# Mutational analysis of a minibinder against a Pseudomonas DUF669 protein

The target was a DUF669 domain-containing protein from Pseudomonas.

Target sequence: MKNNATGRFKWKVGAQAFESTDLGFVADDQSEDFVVQARSTASDGVDVELTLYIPERDPQRKKYTYGSHDEYQASVHYTVGGRPNSWQGGYVVREAADFSSSDPGIWRVKLIFGIEVALNGGVISIKGEGDVKGAAPWGKTLRKRFPSKPKRKPLPPG

Starting binder sequence: MSTVTIPLEDISGVDRDDLEGLAEDVERFMNALREPPGAPRVVKVDVSFDGDNLVIRIEYDSPIPERLARRYHRRLRRSLALRR

All structures and binding effects described here were computed, and none was measured.

## Candidate 1

The starting binder, the first template, received Leu33→Lys + Arg77→Leu + Arg78→Tyr. Leu33, in helix 1, lay against target Tyr53 and His77. In helix 2, Arg77 had no stable partner, while Arg78 contacted target Val26, Ser31 and Val35 and formed salt bridges with Asp28 and Asp33.

In the model, binding appeared about the same, and the template was kept. In a shifted pose, Lys33 retained only target Tyr53, and Leu77 reached target Trp138. Tyr78 traded the salt bridges for backbone hydrogen bonds and broader packing, so gains may have offset losses.

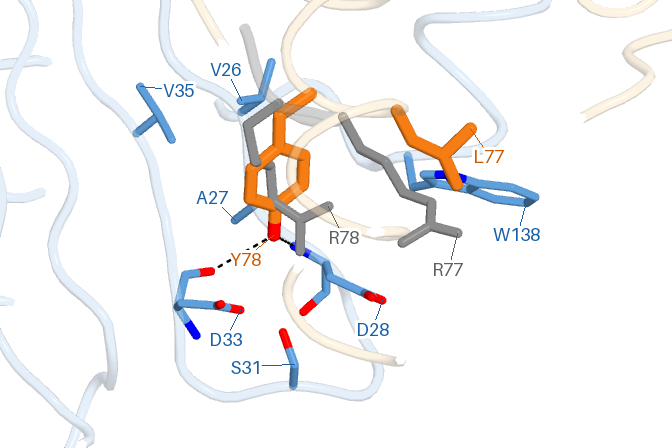
Arg78→Tyr and Arg77→Leu near target Asp28, Asp33 and Trp138, with old side chains gray, new ones orange and target residues blue. Only one of the repeated predictions is pictured each time, with dashes for its possible hydrogen bonds; the text goes by what most predictions agree on, which may be fewer bonds.

## Candidate 2

Glu35→Gly removed a helix 1 side chain that touched target Tyr66 and hydrogen-bonded to target Trp87. Predicted binding was impaired, and no reliable pose emerged. Glycine may have both sacrificed those contacts and loosened the helix.

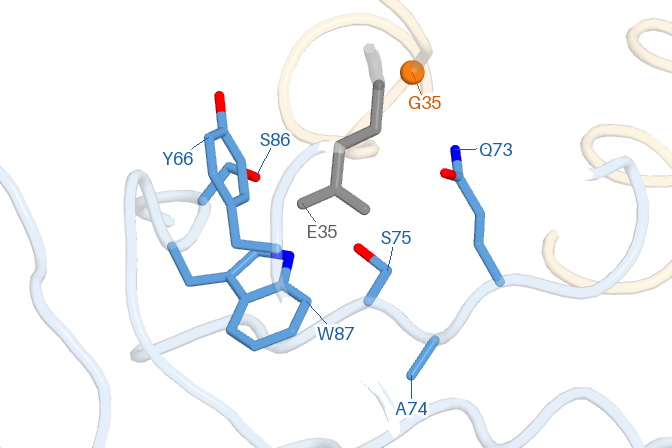
Glu35→Gly overlaid on the template's pose, near target Tyr66 and Trp87.

## Candidate 3

In Phe29→Leu + Glu35→Val + Arg77→Tyr, the helix 1 ring resting on target Tyr53 and His77 was replaced, along with Glu35 and the unengaged Arg77. The variant was predicted to bind less tightly than the template. Its placement was uncertain, and no single mutation could be blamed.

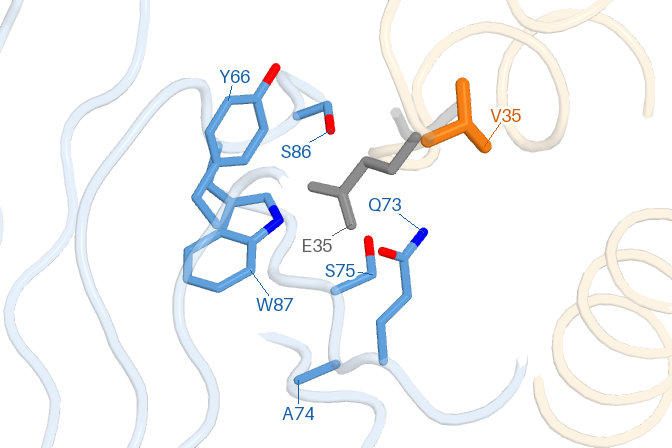
Glu35→Val overlaid on the template's pose, near target Tyr66, Ser86 and Trp87.

## Candidate 4

Glu9→Tyr altered a loop residue that only grazed target Arg143. The computed effect on binding was unfavorable. No dependable pose was found, and so slight a contact did not explain the result.

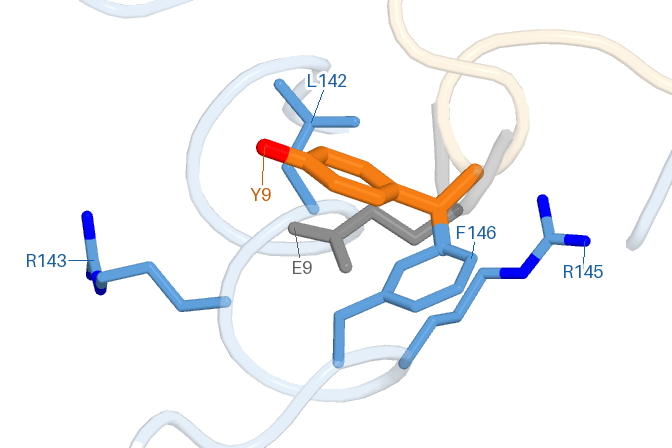
Glu9→Tyr near target Arg143, Arg145 and Phe146.

## Candidate 5

Ile11→Tyr + Phe29→Asn + Arg74→Pro changed a loop residue without lasting contacts, the ring against target Tyr53 and His77, and a helix 2 arginine paired with target Asp33 and Glu71. The modelled binder appeared worse at binding and lacked a defined pose. Proline cannot form salt bridges and may have distorted the helix, although its effect was not isolated.

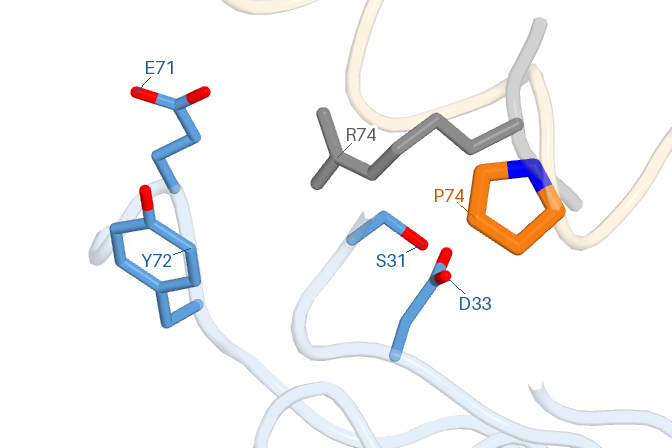
Arg74→Pro overlaid on the template's pose, near target Asp33 and Glu71.

## Candidate 6

Pro36→Leu + Arg75→Trp + Arg77→Tyr came next. Loop residue Pro36 touched target His69, Arg75 in helix 2 met target Tyr53 and the Gln73 backbone, and Arg77 was unengaged. Binding was predicted to be impaired, with no clear placement. Two bulky rings on helix 2 may have been difficult to accommodate.

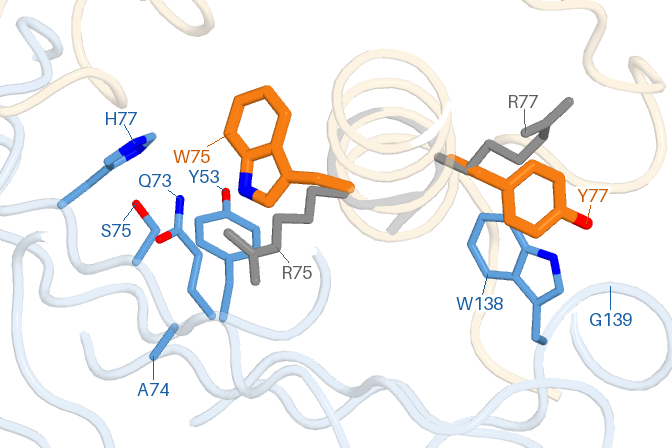
Arg75→Trp and Arg77→Tyr overlaid on the template's pose, near target Tyr53, His77 and Trp138.

## Candidate 7

Leu33→Tyr + Glu35→Tyr + Arg84→Ile replaced helix 1 contacts with target Tyr53, His77, Tyr66 and Trp87, and a terminal arginine that paired with target Asp22 beside the like-charged Arg39. Computed binding was weaker than the template's, and the pose was unresolved. Lost polar contacts may have outweighed any relief of charge repulsion.

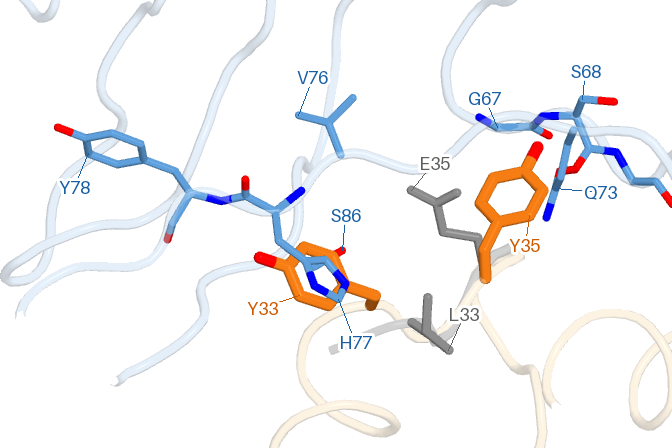
Glu35→Tyr and Leu33→Tyr overlaid on the template's pose, near target His69, His77 and Ser86.

## Candidate 8

Arg28→Gln neutralized a helix 1 residue that brushed target Gly82 and Pro84. The predicted effect was unfavorable. No reliable complex emerged, and these marginal contacts offered no clear reason.

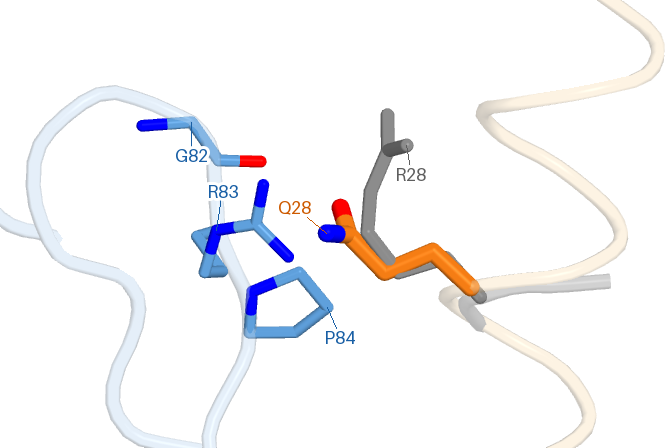
Arg28→Gln near target Gly82, Arg83 and Pro84.

## Candidate 9

Pro36→Leu + Arg75→Tyr + Arg78→Lys changed the residues facing target His69, Tyr53 and the Asp28/Asp33 pair, respectively. In the model, the binder appeared far better at binding, and this variant became the template.

The pose shifted, with Leu36 still against target His69 and Lys78 keeping the salt bridge to target Asp33. Tyr75 settled among target strand residues Val35, Thr51, Tyr53, Ser75 and His77, hydrogen-bonding to the Thr51 backbone. Binder Glu35 and Arg74 gained hydrogen bonds to target Tyr66 and Tyr53, respectively. A single ring plausibly suited this largely uncharged strand surface better than arginine, although the three mutations were not separated.

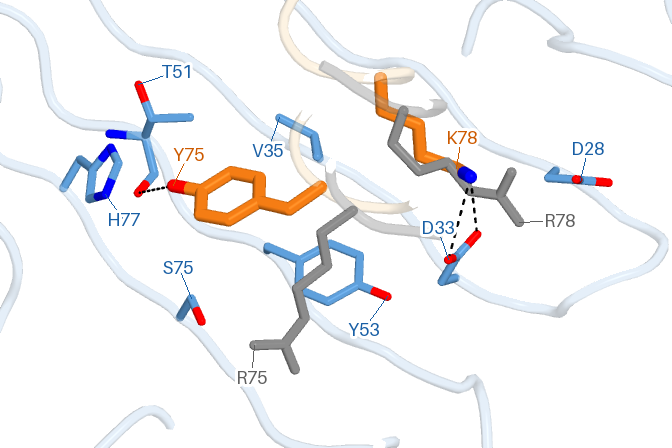
Arg78→Lys and Arg75→Tyr near target Asp33, Val35, Thr51 and Tyr53.

## Candidate 10

The new template received Phe29→His + Leu68→Arg + Arg70→Glu. Phe29 touched target His77, while in helix 2 Leu68 had no lasting target partner and Arg70 paired with target Glu71. Predicted binding was severely impaired, leaving no trustworthy pose. Repulsion between the new glutamate and target Glu71 was one possible cause.

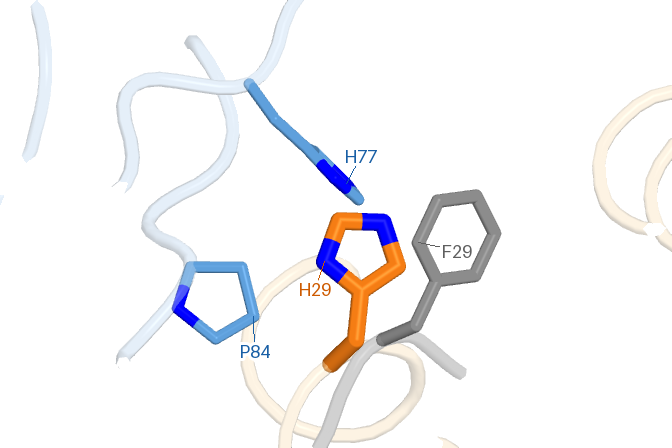
Phe29→His overlaid on the template's pose, near target His77 and Pro84.

## Candidate 11

Tyr75→Phe removed the hydroxyl from the ring that hydrogen-bonded to the target Thr51 backbone. The variant was predicted to bind more tightly than the template and replaced it.

Phe75 kept the same packing partners without that bond. Binder Glu35 gained contact with target Ser86, while binder Leu82 lost target Val35. The ring therefore seemed to be the useful feature, and the hydroxyl's bond may not have repaid the cost of removing it from water.

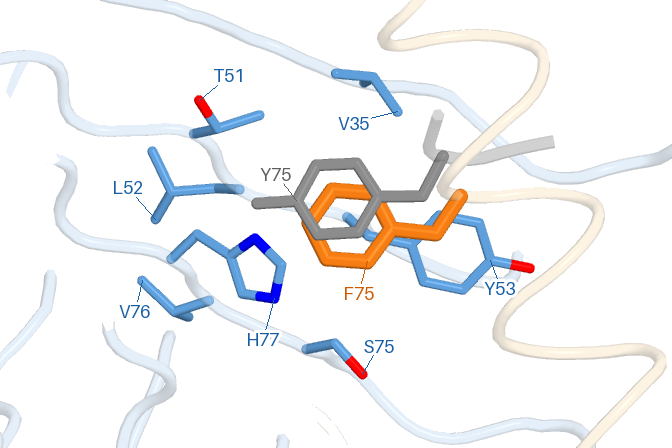
Tyr75→Phe among target Val35, Thr51, Tyr53, Ser75 and His77.

## Candidate 12

Leu36→Tyr enlarged the loop residue resting on target Tyr66 and His69. The computed effect on binding was strongly unfavorable. Tyr36 held no stable contact, and the repositioned binder lost interactions with target His69, Glu71 and Ser86. The ring was probably too large for a site that accepted proline and leucine.

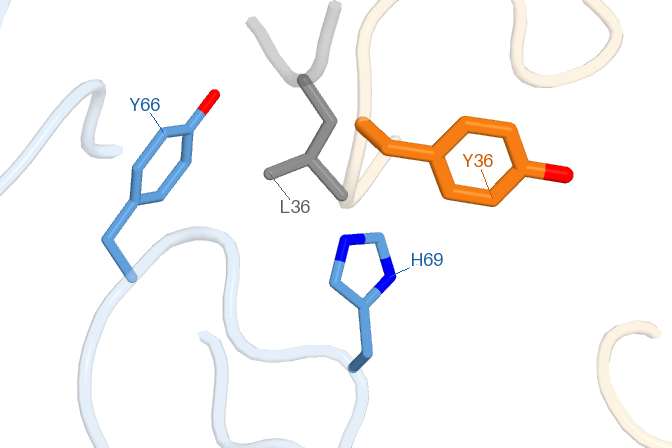
Leu36→Tyr near target Tyr66 and His69.

## Candidate 13

Glu35→Gln neutralized a residue that touched target Ser86 and bonded through its backbone to target Tyr66. The modelled binder appeared far worse at binding. Gln35 kept that bond and added one to the target Ala74 backbone, but the pose moved and binder Leu36, Pro37 and Arg70 each lost a contact. Since glycine also fared poorly, the carboxylate itself may have mattered.

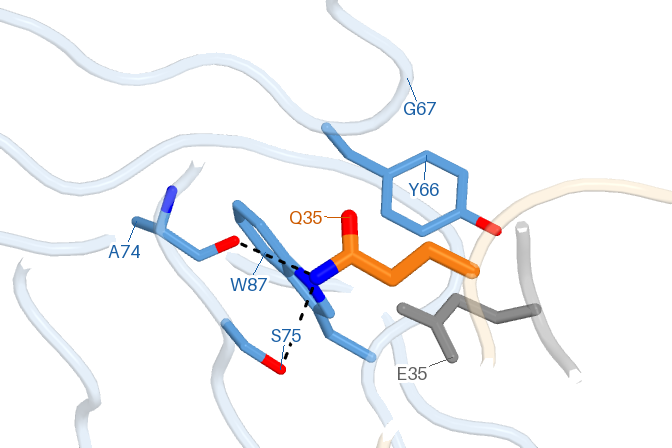
Glu35→Gln near target Tyr66 and Ala74, with the template overlaid on the variant's pose.

## Candidate 14

Pro37→Asp replaced a loop residue whose backbone hydrogen-bonded to target His69. Predicted binding was greatly impaired, and the binder could not be placed reliably. Proline's rigidity may have held the loop in position for that bond.

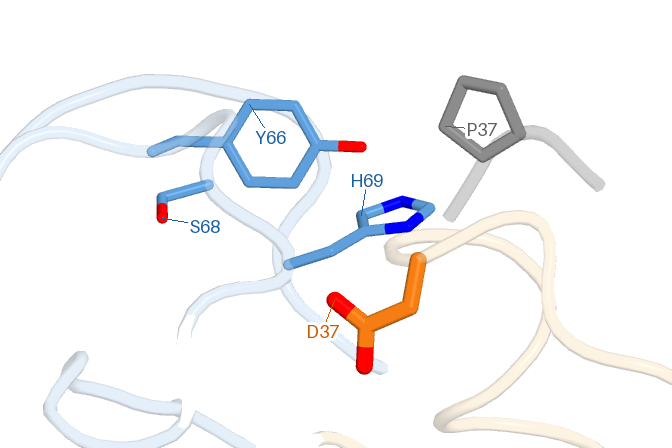
Pro37→Asp overlaid on the template's pose, near target Tyr66, Ser68 and His69.

## Candidate 15

Arg71→Gln + Tyr72→Ile + Lys78→Leu altered helix 2. Arg71 hydrogen-bonded to the target backbone at Ser68 and Asp70, Tyr72 bonded to target Ser86, and Lys78 paired with target Asp28 and Asp33. The variant was predicted to bind far less tightly than the template.

In an altered pose, Gln71 bonded to the target Gln73 backbone instead, Ile72 was disengaged, and Leu78 packed without salt bridges. Nonpolar contact apparently could not replace the combined polar interactions.

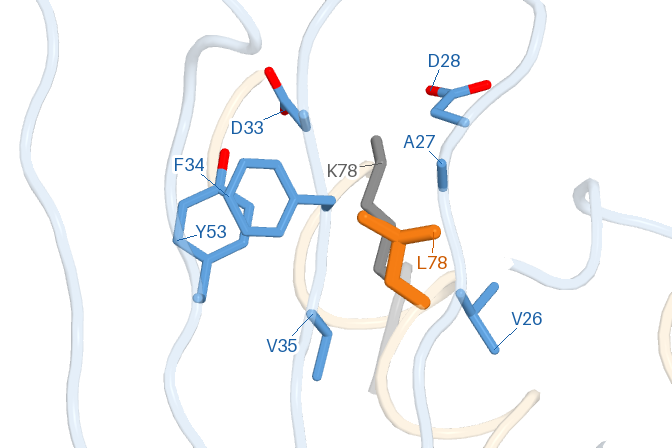
Lys78→Leu near target Val26, Asp28, Asp33 and Val35.

## Candidate 16

Asp15→Ser + Leu36→Ser + Arg77→Trp changed an unengaged loop residue, the leucine against target Tyr66 and His69, and an arginine that now touched target Trp138. The modelled effect on binding was highly unfavorable. Ser15 stayed unengaged and Trp77 kept its partner, but Ser36 lost its contacts, the pose moved, and Pro37 lost its hydrogen bond. Serine may have been too small and polar to secure the loop.

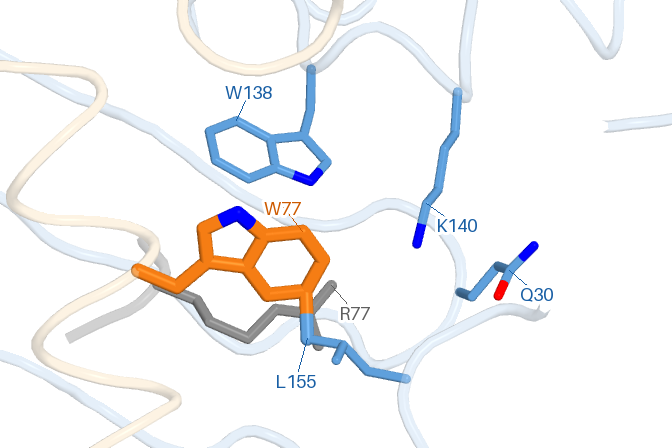
Arg77→Trp near target Gln30, Trp138 and Lys140.

## Candidate 17

Asp18→Leu + Arg71→Phe + Phe75→Ser replaced a loop residue without stable contacts, the arginine bonded to target Ser68 and Asp70, and the ring on the target's strands. Computed binding was severely impaired, with no settled pose. Losing both the hydrogen bonds and the ring's packing was a likely cause.

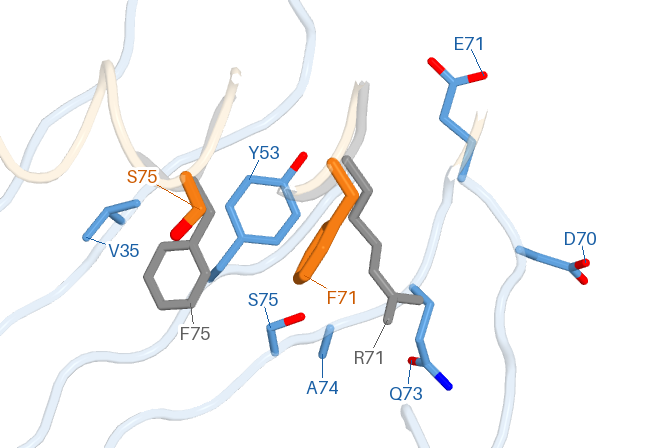
Arg71→Phe and Phe75→Ser overlaid on the template's pose, near target Val35, Tyr53 and Asp70.

## Final design and target preferences

Candidate 11 was the best design, carrying Pro36→Leu + Arg75→Phe + Arg78→Lys. It was predicted to bind far better than the starting binder, through a confidently modelled interface.

Final sequence: MSTVTIPLEDISGVDRDDLEGLAEDVERFMNALRELPGAPRVVKVDVSFDGDNLVIRIEYDSPIPERLARRYHRFLRKSLALRR

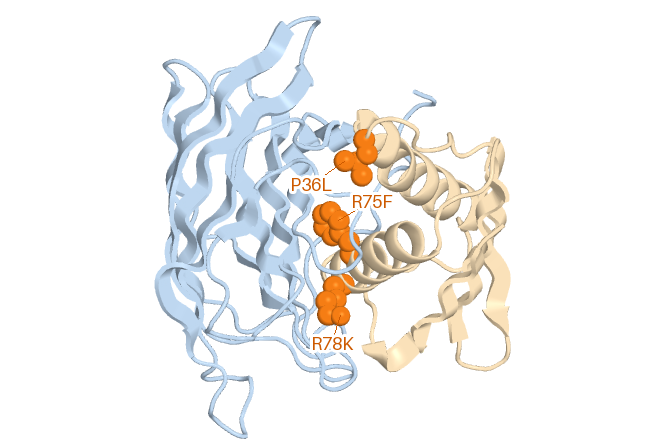
The final complex, with the target pale blue, the binder pale orange and side chains that differ from the start as orange spheres.

The predictions favored a single aromatic ring at binder position 75, phenylalanine over tyrosine, against target Val35, Thr51, Tyr53, Ser75 and His77. Around it, they favored positive side chains: Arg70, Arg74 and Lys78 facing the acidic patch of target Asp28, Asp33 and Glu71, and Arg71 bonding to the target backbone. Support for these charges, and for keeping binder Phe29 against target His77, came only from combined mutations.

Beside target Tyr66 and His69, the predictions favored glutamate at binder position 35, a medium-sized nonpolar residue such as leucine at 36, and proline at 37. They argued against neutralizing Glu35, placing tyrosine or probably serine at 36, and stripping positive charge from the contact face of helix 2. Binder Glu9 and Arg28 were also better retained, despite their faint initial contacts.